# Editing a minibinder against a DUF4440 domain-containing protein

A lone tryptophan marked the binding site on the target, a DUF4440 domain-containing protein. It lay in a strand, offering its backbone for hydrogen bonding, on a surface that mixed aliphatic side chains with small polar ones.

Target sequence: MKRTLRYFGTCGLFALFAFVALRPAFAQDKLVEEANSTWNSHFNKGDAHGLAALYDEKAIVSPGNGKTVQGREEIEKLFKSYFDAGVHDHTIDVVHASRAGNVMYETANWTAVLEKDGKKTQFKGVLLKVMTKSADGKWHTTAHTWNAEENK

Starting minibinder, 77 residues: MIEYRTYFDEKYKVIILVEILEIPGADDLVVIVYNFFDKDGKPVLNYFGLPPKDVDLDELIKEAIEEIKKKYFEKKQ

Modelled complex:
Amino acid sequence: MKRTLRYFGTCGLFALFAFVALRPAFAQDKLVEEANSTWNSHFNKGDAHGLAALYDEKAIVSPGNGKTVQGREEIEKLFKSYFDAGVHDHTIDVVHASRAGNVMYETANWTAVLEKDGKKTQFKGVLLKVMTKSADGKWHTTAHTWNAEENK
Amino acid sequence: MIEYRTYFDEKYKVIILVEILEIPGADDLVVIVYNFFDKDGKPVLNYFGLPPKDVDLDELIKEAIEEIKKKYFEKKQ
Repeated sequence: MKRTLRYFGTCGLFALFAFVALRPAFAQDKLVEEANSTWNSHFNKGDAHGLAALYDEKAIVSPGNGKTVQGREEIEKLFKSYFDAGVHDHTIDVVHASRAGNVMYETANWTAVLEKDGKKTQFKGVLLKVMTKSADGKWHTTAHTWNAEENK
Repeated sequence: MIEYRTYFDEKYKVIILVEILEIPGADDLVVIVYNFFDKDGKPVLNYFGLPPKDVDLDELIKEAIEEIKKKYFEKKQ
């Protein structure tokens, strides 16, 4: 009987693993890494529209502050607000990835820089991203959530 | 679809907003986000999970909230 739950939080790398009838596949790390590279490219050039296009039309993004948004228009506005605030230099370091059929997910460590009035503050956290394969054969992010803390 | 559950912990004076994210195109898969706020409504921390299919979500959420509170709001002695 399993009694242990794993959680992601602001003080460490704890993950709640889903025990669905899925097995981790090493090939999914490469697919996830390519998706992350594309995502970071759009983020790091401030391309909120291109970034939002990587999400499913019904995607849900929860930043972990109760201000959850749905759909590409709201997701674009969310990331534009980060760019307007001075957030840049996003990195992703995959911790775990898994795929079953047309669904895959990752947990990863992330960092980003907030620059305001010449002052730079680094933030870090853990993210969860769920991706689904749409009818056109392309993967889109369908659920995305993270936590954030100042990196000190 | 997003379901919400709200809790208040009188001991630690925290508001807990739980978001249950039903993922379109991924039947029976949910993401659960646990958002903690101080008494003034400012975010304090958050956790998330991707629970197994067919678990009792109410029981899992209650257990998760207690584990988070124990880890981050109780003094470690």

Every structure and outcome here was computed, with no affinity measurement behind it. Each mutant was made from the working design, the best one up to that point, and compared with it. All edits were to the binder.

## 1. E19A + Y47D

E19A + Y47D came out far behind in the prediction. On binder strand 2, E19 had hydrogen-bonded to target S62 and T68, while Y47 on strand 4 had rested against target Y7, F8 and G9. The mutant could not be placed reliably. Alanine cannot make those hydrogen bonds and aspartate lacks an aromatic face, so either edit could have been responsible.

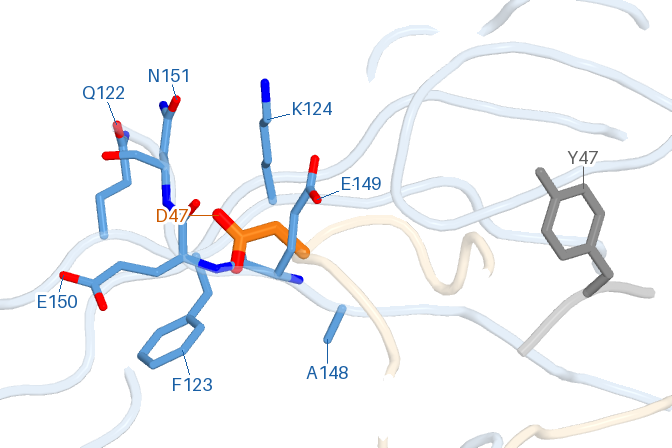
Y47D laid onto the earlier pose near target K124, A148 and E149, with the old side chain gray, the new one orange and target residues blue. Only one of the repeated predictions is pictured each time, with dashes for its possible hydrogen bonds; the description keeps to bonds found in a majority of the models.

## 2. I23K

With I23K, the prediction put the mutant far behind. The isoleucine, in a binder loop, had touched target V130 and A143, and no dependable binding arrangement emerged with lysine. That nonpolar patch probably offered nothing to repay the cost of burying a charge.

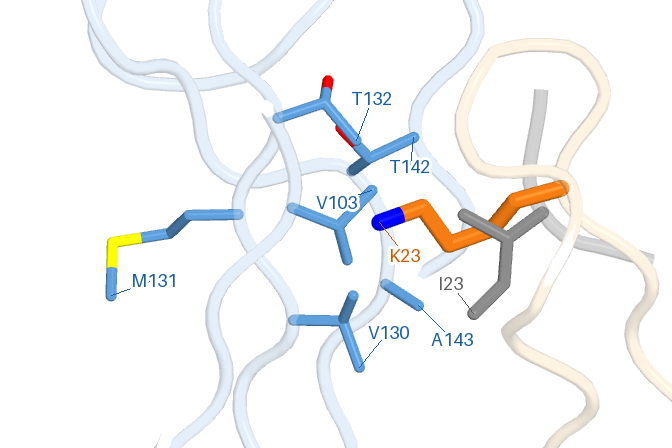
I23K superimposed on the earlier pose, with target V130, T142 and A143.

## 3. N35G

N35G fell far behind in the prediction. N35 on binder strand 3 had leaned on target loop residue G64, and the mutant's placement was uncertain. Glycine removed the contacting side chain and may also have loosened the strand through its greater backbone freedom.

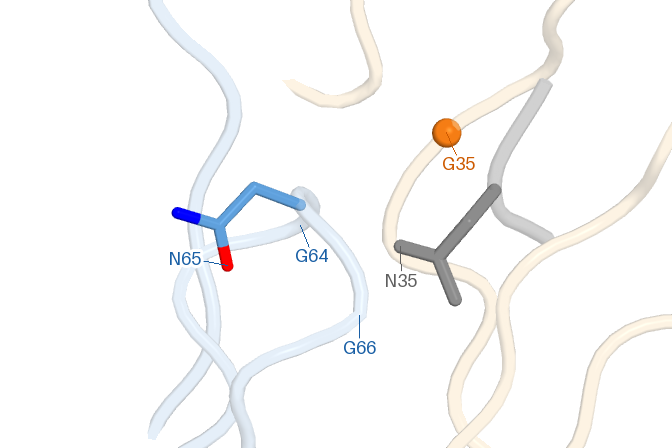
N35G laid onto the earlier pose beside target G64, N65 and G66.

## 4. L50Y

The prediction left L50Y far behind the working design. L50 on binder strand 4 had sat against target Y105. Tyrosine kept that contact, added a hydrogen bond to it and reached target Y7, but the binder shifted and its P43 left target N65. The larger ring may have fitted only by displacing the binder, a cost the new hydrogen bond did not appear to cover.

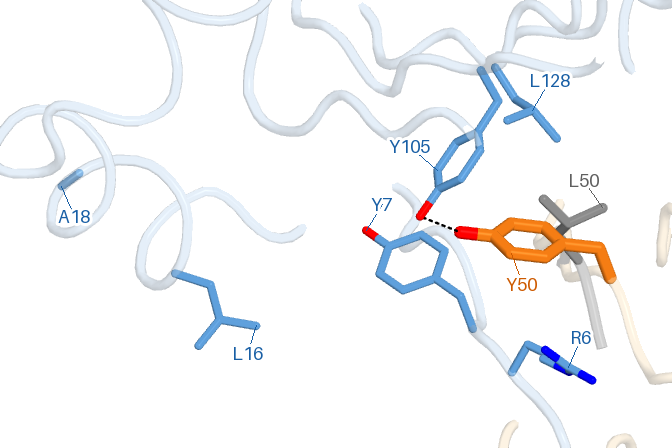
L50Y with target Y7, Y105 and L128.

## 5. A26G

A26G came out behind by a wide predicted margin. The binder's loop alanine had nestled against target V103, which glycine only grazed, and binder I23 lost target A143. A single methyl group may have mattered both as a contact and as a restraint on the loop's shape.

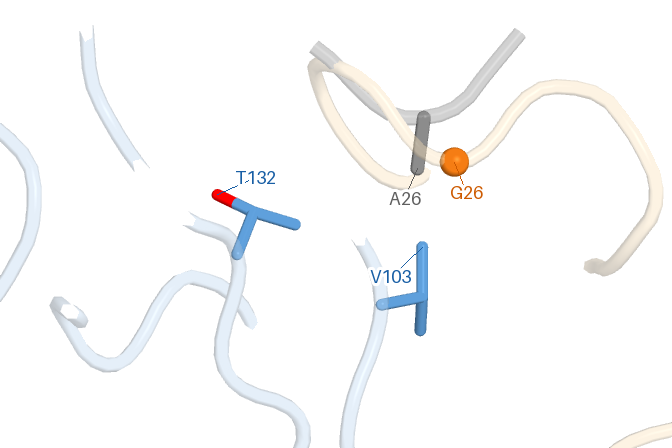
A26G with target V103 and T132.

## 6. L21F + E22Q

L21F + E22Q finished about level in the prediction and was not kept. On binder strand 2, F21 retained leucine's contact with target I60 and extended to target S62 and T68, while position 22 merely brushed I60 before and after. Binder I23, however, lost target V130 and A143. Gains along the strand may have been offset in the loop.

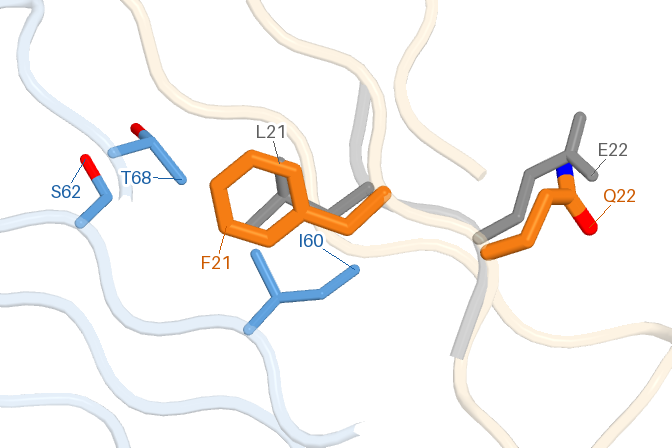
L21F + E22Q with target I60, S62 and T68.

## 7. F37R + P52K

In the prediction, F37R + P52K trailed far behind. F37 on binder strand 3 had lain against target N65, whereas arginine hydrogen-bonded to the backbone of target A148. P52 on strand 4 had touched target F19, and lysine found no lasting partner.

The binder moved. Its E19 traded a hydrogen bond with target T68 for one with T145, and its N35 and P43 engaged target N147. Binder I23 and V31 lost target A143 and L128, respectively. The new polar contacts seemed a poor exchange for the original fit, though neither edit could be blamed alone.

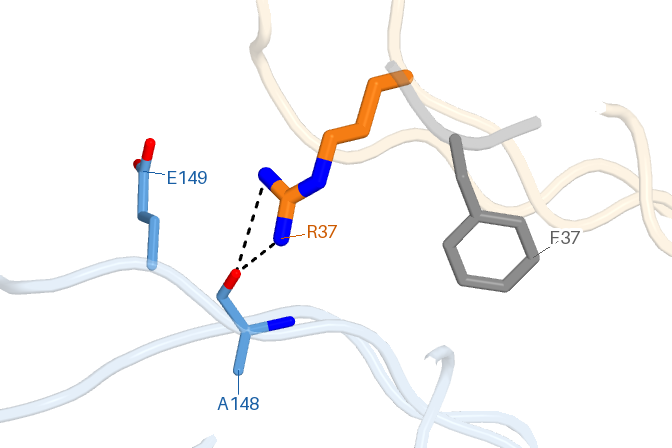
F37R near target A148 and E149, with the old binder laid onto the new pose.

## 8. Y47K + P51V

Y47K + P51V came out ahead in the prediction and became the working design. Both edits lay on binder strand 4. Lysine gave up tyrosine's contacts with target Y7, F8 and G9 and only skimmed target N147. Position 51 held no consistent contact in either form, but neighbouring binder L50 gained target V130.

Valine suits a strand better than proline and may have helped seat L50, although the two edits were not separated. The aromatic contacts at position 47 were dispensable, at least in this pairing.

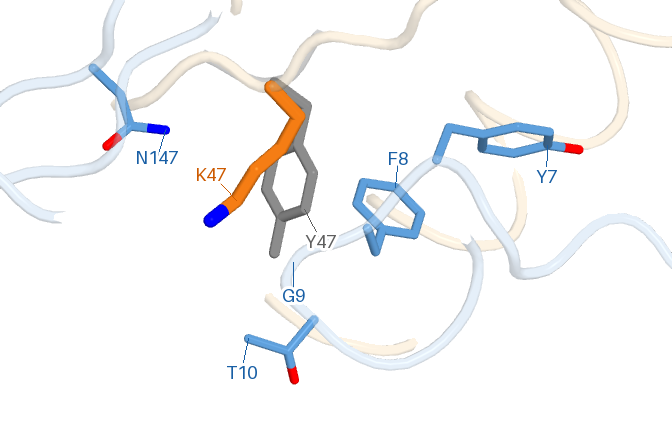
Y47K with target Y7, F8, G9 and N147.

## 9. L50K

L50K dropped far behind the new working design in the prediction. Binder L50 had contacted target Y105 and V130, and with lysine the model gave no trustworthy complex. Taken with L50Y, this suggested a preference for a moderately sized, wholly nonpolar side chain.

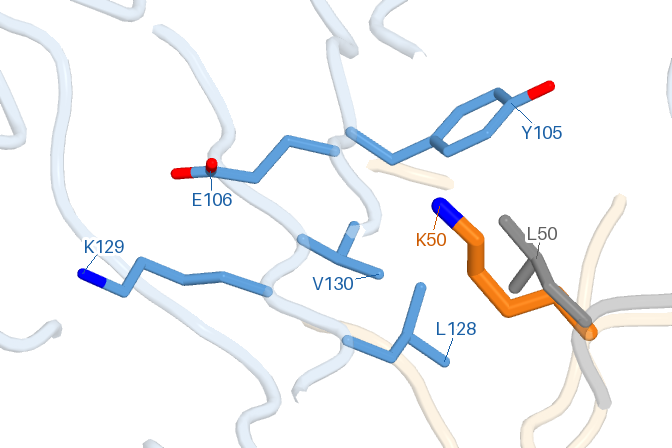
L50K overlaid on the earlier pose, with target Y105, L128 and V130.

## 10. V33L

The prediction placed V33L behind. On binder strand 3, leucine met target T145 just as valine had, but binder E19 lost its hydrogen bond to target S62. The extra carbon may have crowded that nearby polar interaction, showing how a conservative edit can act through a neighbour.

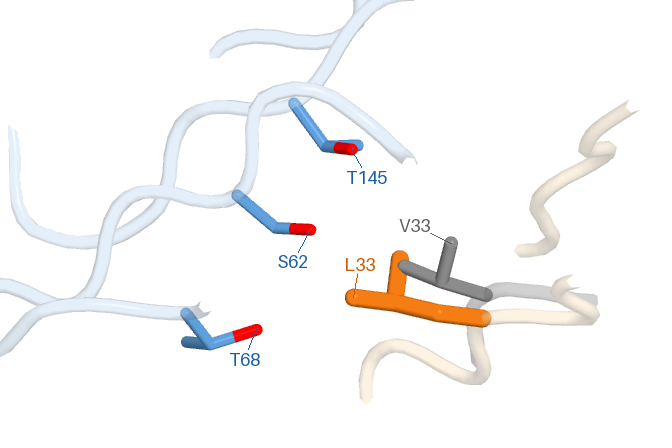
V33L with target S62, T68 and T145.

## 11. E19S + L60Q

E19S + L60Q ended far behind in the prediction. Serine lost the glutamate's hydrogen bonds to target S62 and T68, although binder L17 and N35 picked up contacts with target G66. Position 60 in the binder helix had no persistent target partner in either the working design or the mutant.

Serine's short reach was the likelier cause, in keeping with the mutant that carried E19A. Both E19 edits came with a second edit, however, so this remained an inference.

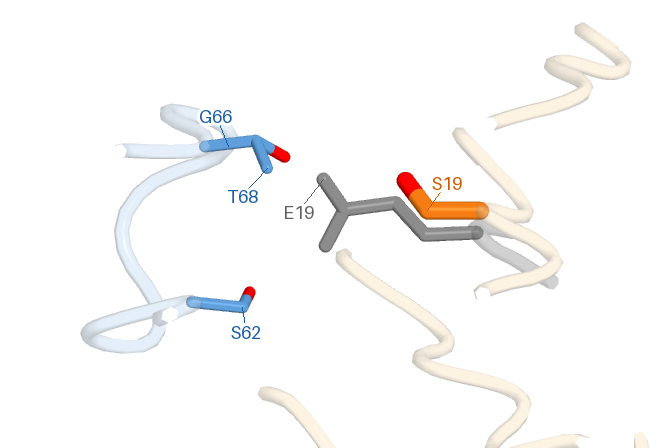
E19S with target S62, G66 and T68.

## 12. Y4K

Y4K moved ahead in the prediction and joined Y47K + P51V in the working design. The tyrosine on binder strand 1 had made no regular target contact. Lysine only grazed target G66, and binder I2 lost a contact with target T68. These small changes did not explain the gain.

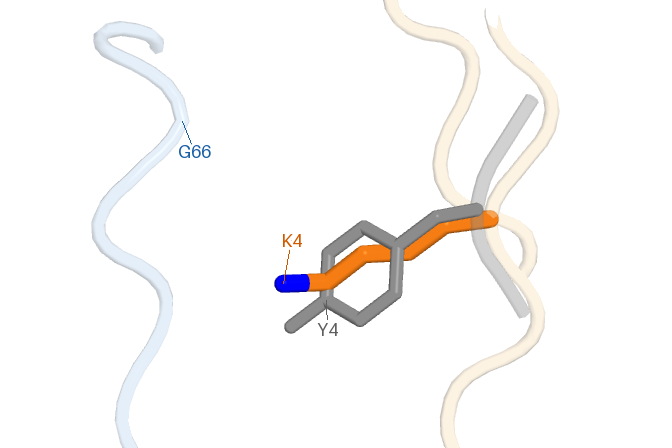
Y4K with target G66.

## 13. V33Q

For V33Q, the predicted result was a long way behind. In place of valine's nonpolar contact with target T145, glutamine hydrogen-bonded to that residue and to the backbone of target W146, and touched target G64. Binder P24 gained target T142 and binder V31 gained T145, while binder L50 lost target V130.

More contacts did not make a better design, perhaps because burying an amide costs its bonds to water. Both leucine and glutamine are longer than valine, which pointed to limited room here.

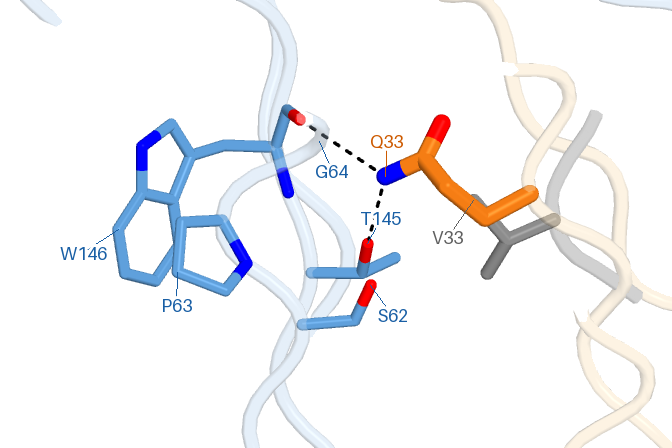
V33Q with target G64, T145 and W146.

## 14. I23P

I23P came out ahead in the prediction and was carried forward. Proline kept the binder loop's contacts with target V130 and A143 and added target T142. Binder P24 also settled against T142 and formed a backbone hydrogen bond with it. Consecutive prolines may have held the loop in a matching shape while preserving the nonpolar character that lysine had disrupted.

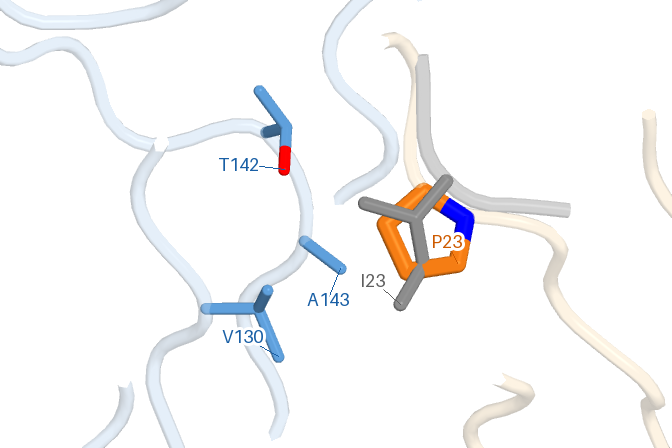
I23P with target V130, T142 and A143.

## 15. L21M

L21M left the prediction essentially unchanged, so the working design kept leucine. Methionine held the strand 2 contact with target I60 and added target S62, and binder I2 gained target Q70. As in the mutant with phenylalanine, this position seemed to accept another hydrophobic side chain without rewarding its longer reach.

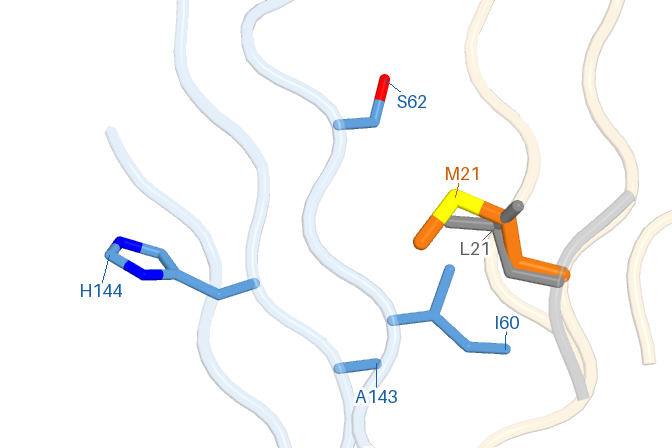
L21M with target I60 and S62.

## 16. L60W

The prediction put L60W roughly even with the working design, and it was not adopted. Neither leucine nor tryptophan at this binder helix position stayed in contact with the target, so the added bulk probably had little to act on. Binder L50 lost target V130, suggesting that this contact alone was not decisive.

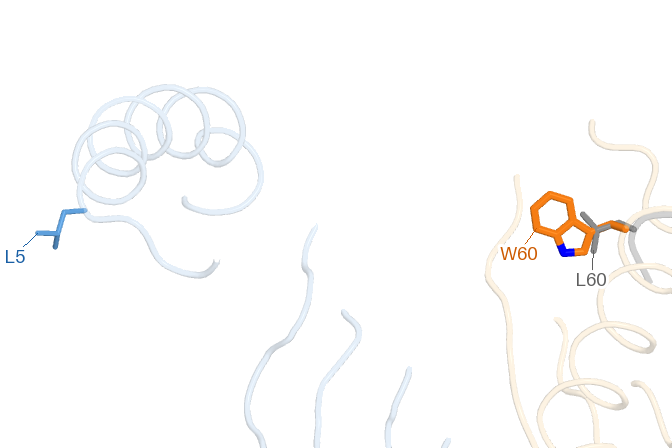
L60W with target L5.

## The resulting design

The best design overall carried Y4K + I23P + Y47K + P51V. It came out far ahead of the starting minibinder in the prediction, with a confidently modelled interface.

Final sequence: MIEKRTYFDEKYKVIILVEILEPPGADDLVVIVYNFFDKDGKPVLNKFGLVPKDVDLDELIKEAIEEIKKKYFEKKQ

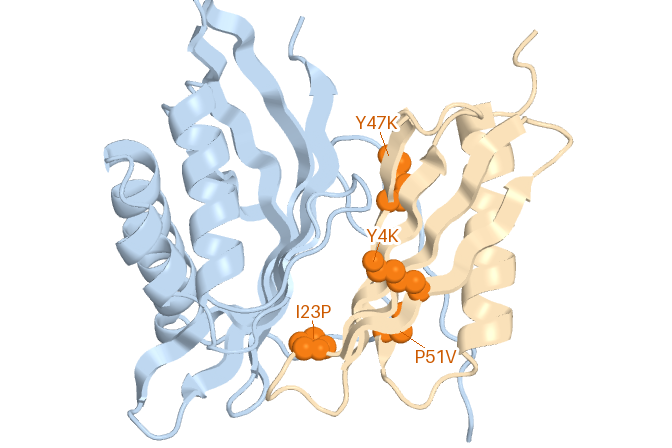
The whole final complex, with the target pale blue, the binder pale orange and side chains that differ from the start as orange spheres.

## What this target wanted from a binder

The predictions favored nonpolar binder side chains across the target's strands. Binder F48 covered target V126, L127, L128 and T145, and binder V31 met L128, though neither was edited. Leucine at binder position 50 suited target Y105, L128 and V130, and compact valine at 33 suited target T145. Binder position 21, against target I60, tolerated several hydrophobic shapes. In the binder loop, the favored arrangement was P23 and P24 around target T142, with A26 against target V103.

Polar contacts complemented this packing. Binder E19 reached the hydroxyls of target S62 and T68, and the unedited binder N46 hydrogen-bonded to the backbone of target W146. Binder N35 and F37 lined the target loop at G64 and N65. Lysine was accommodated at the fringe, at binder positions 4 and 47, the latter alongside V51.

The predictions argued against lysine at binder positions 23 and 50, tyrosine at 50, longer side chains at 33, glycine at 26 or 35, and probably any shortening of E19. They favored a snug fit in the existing pose over extra hydrogen bonds that came with a shifted binder or a bulkier side chain.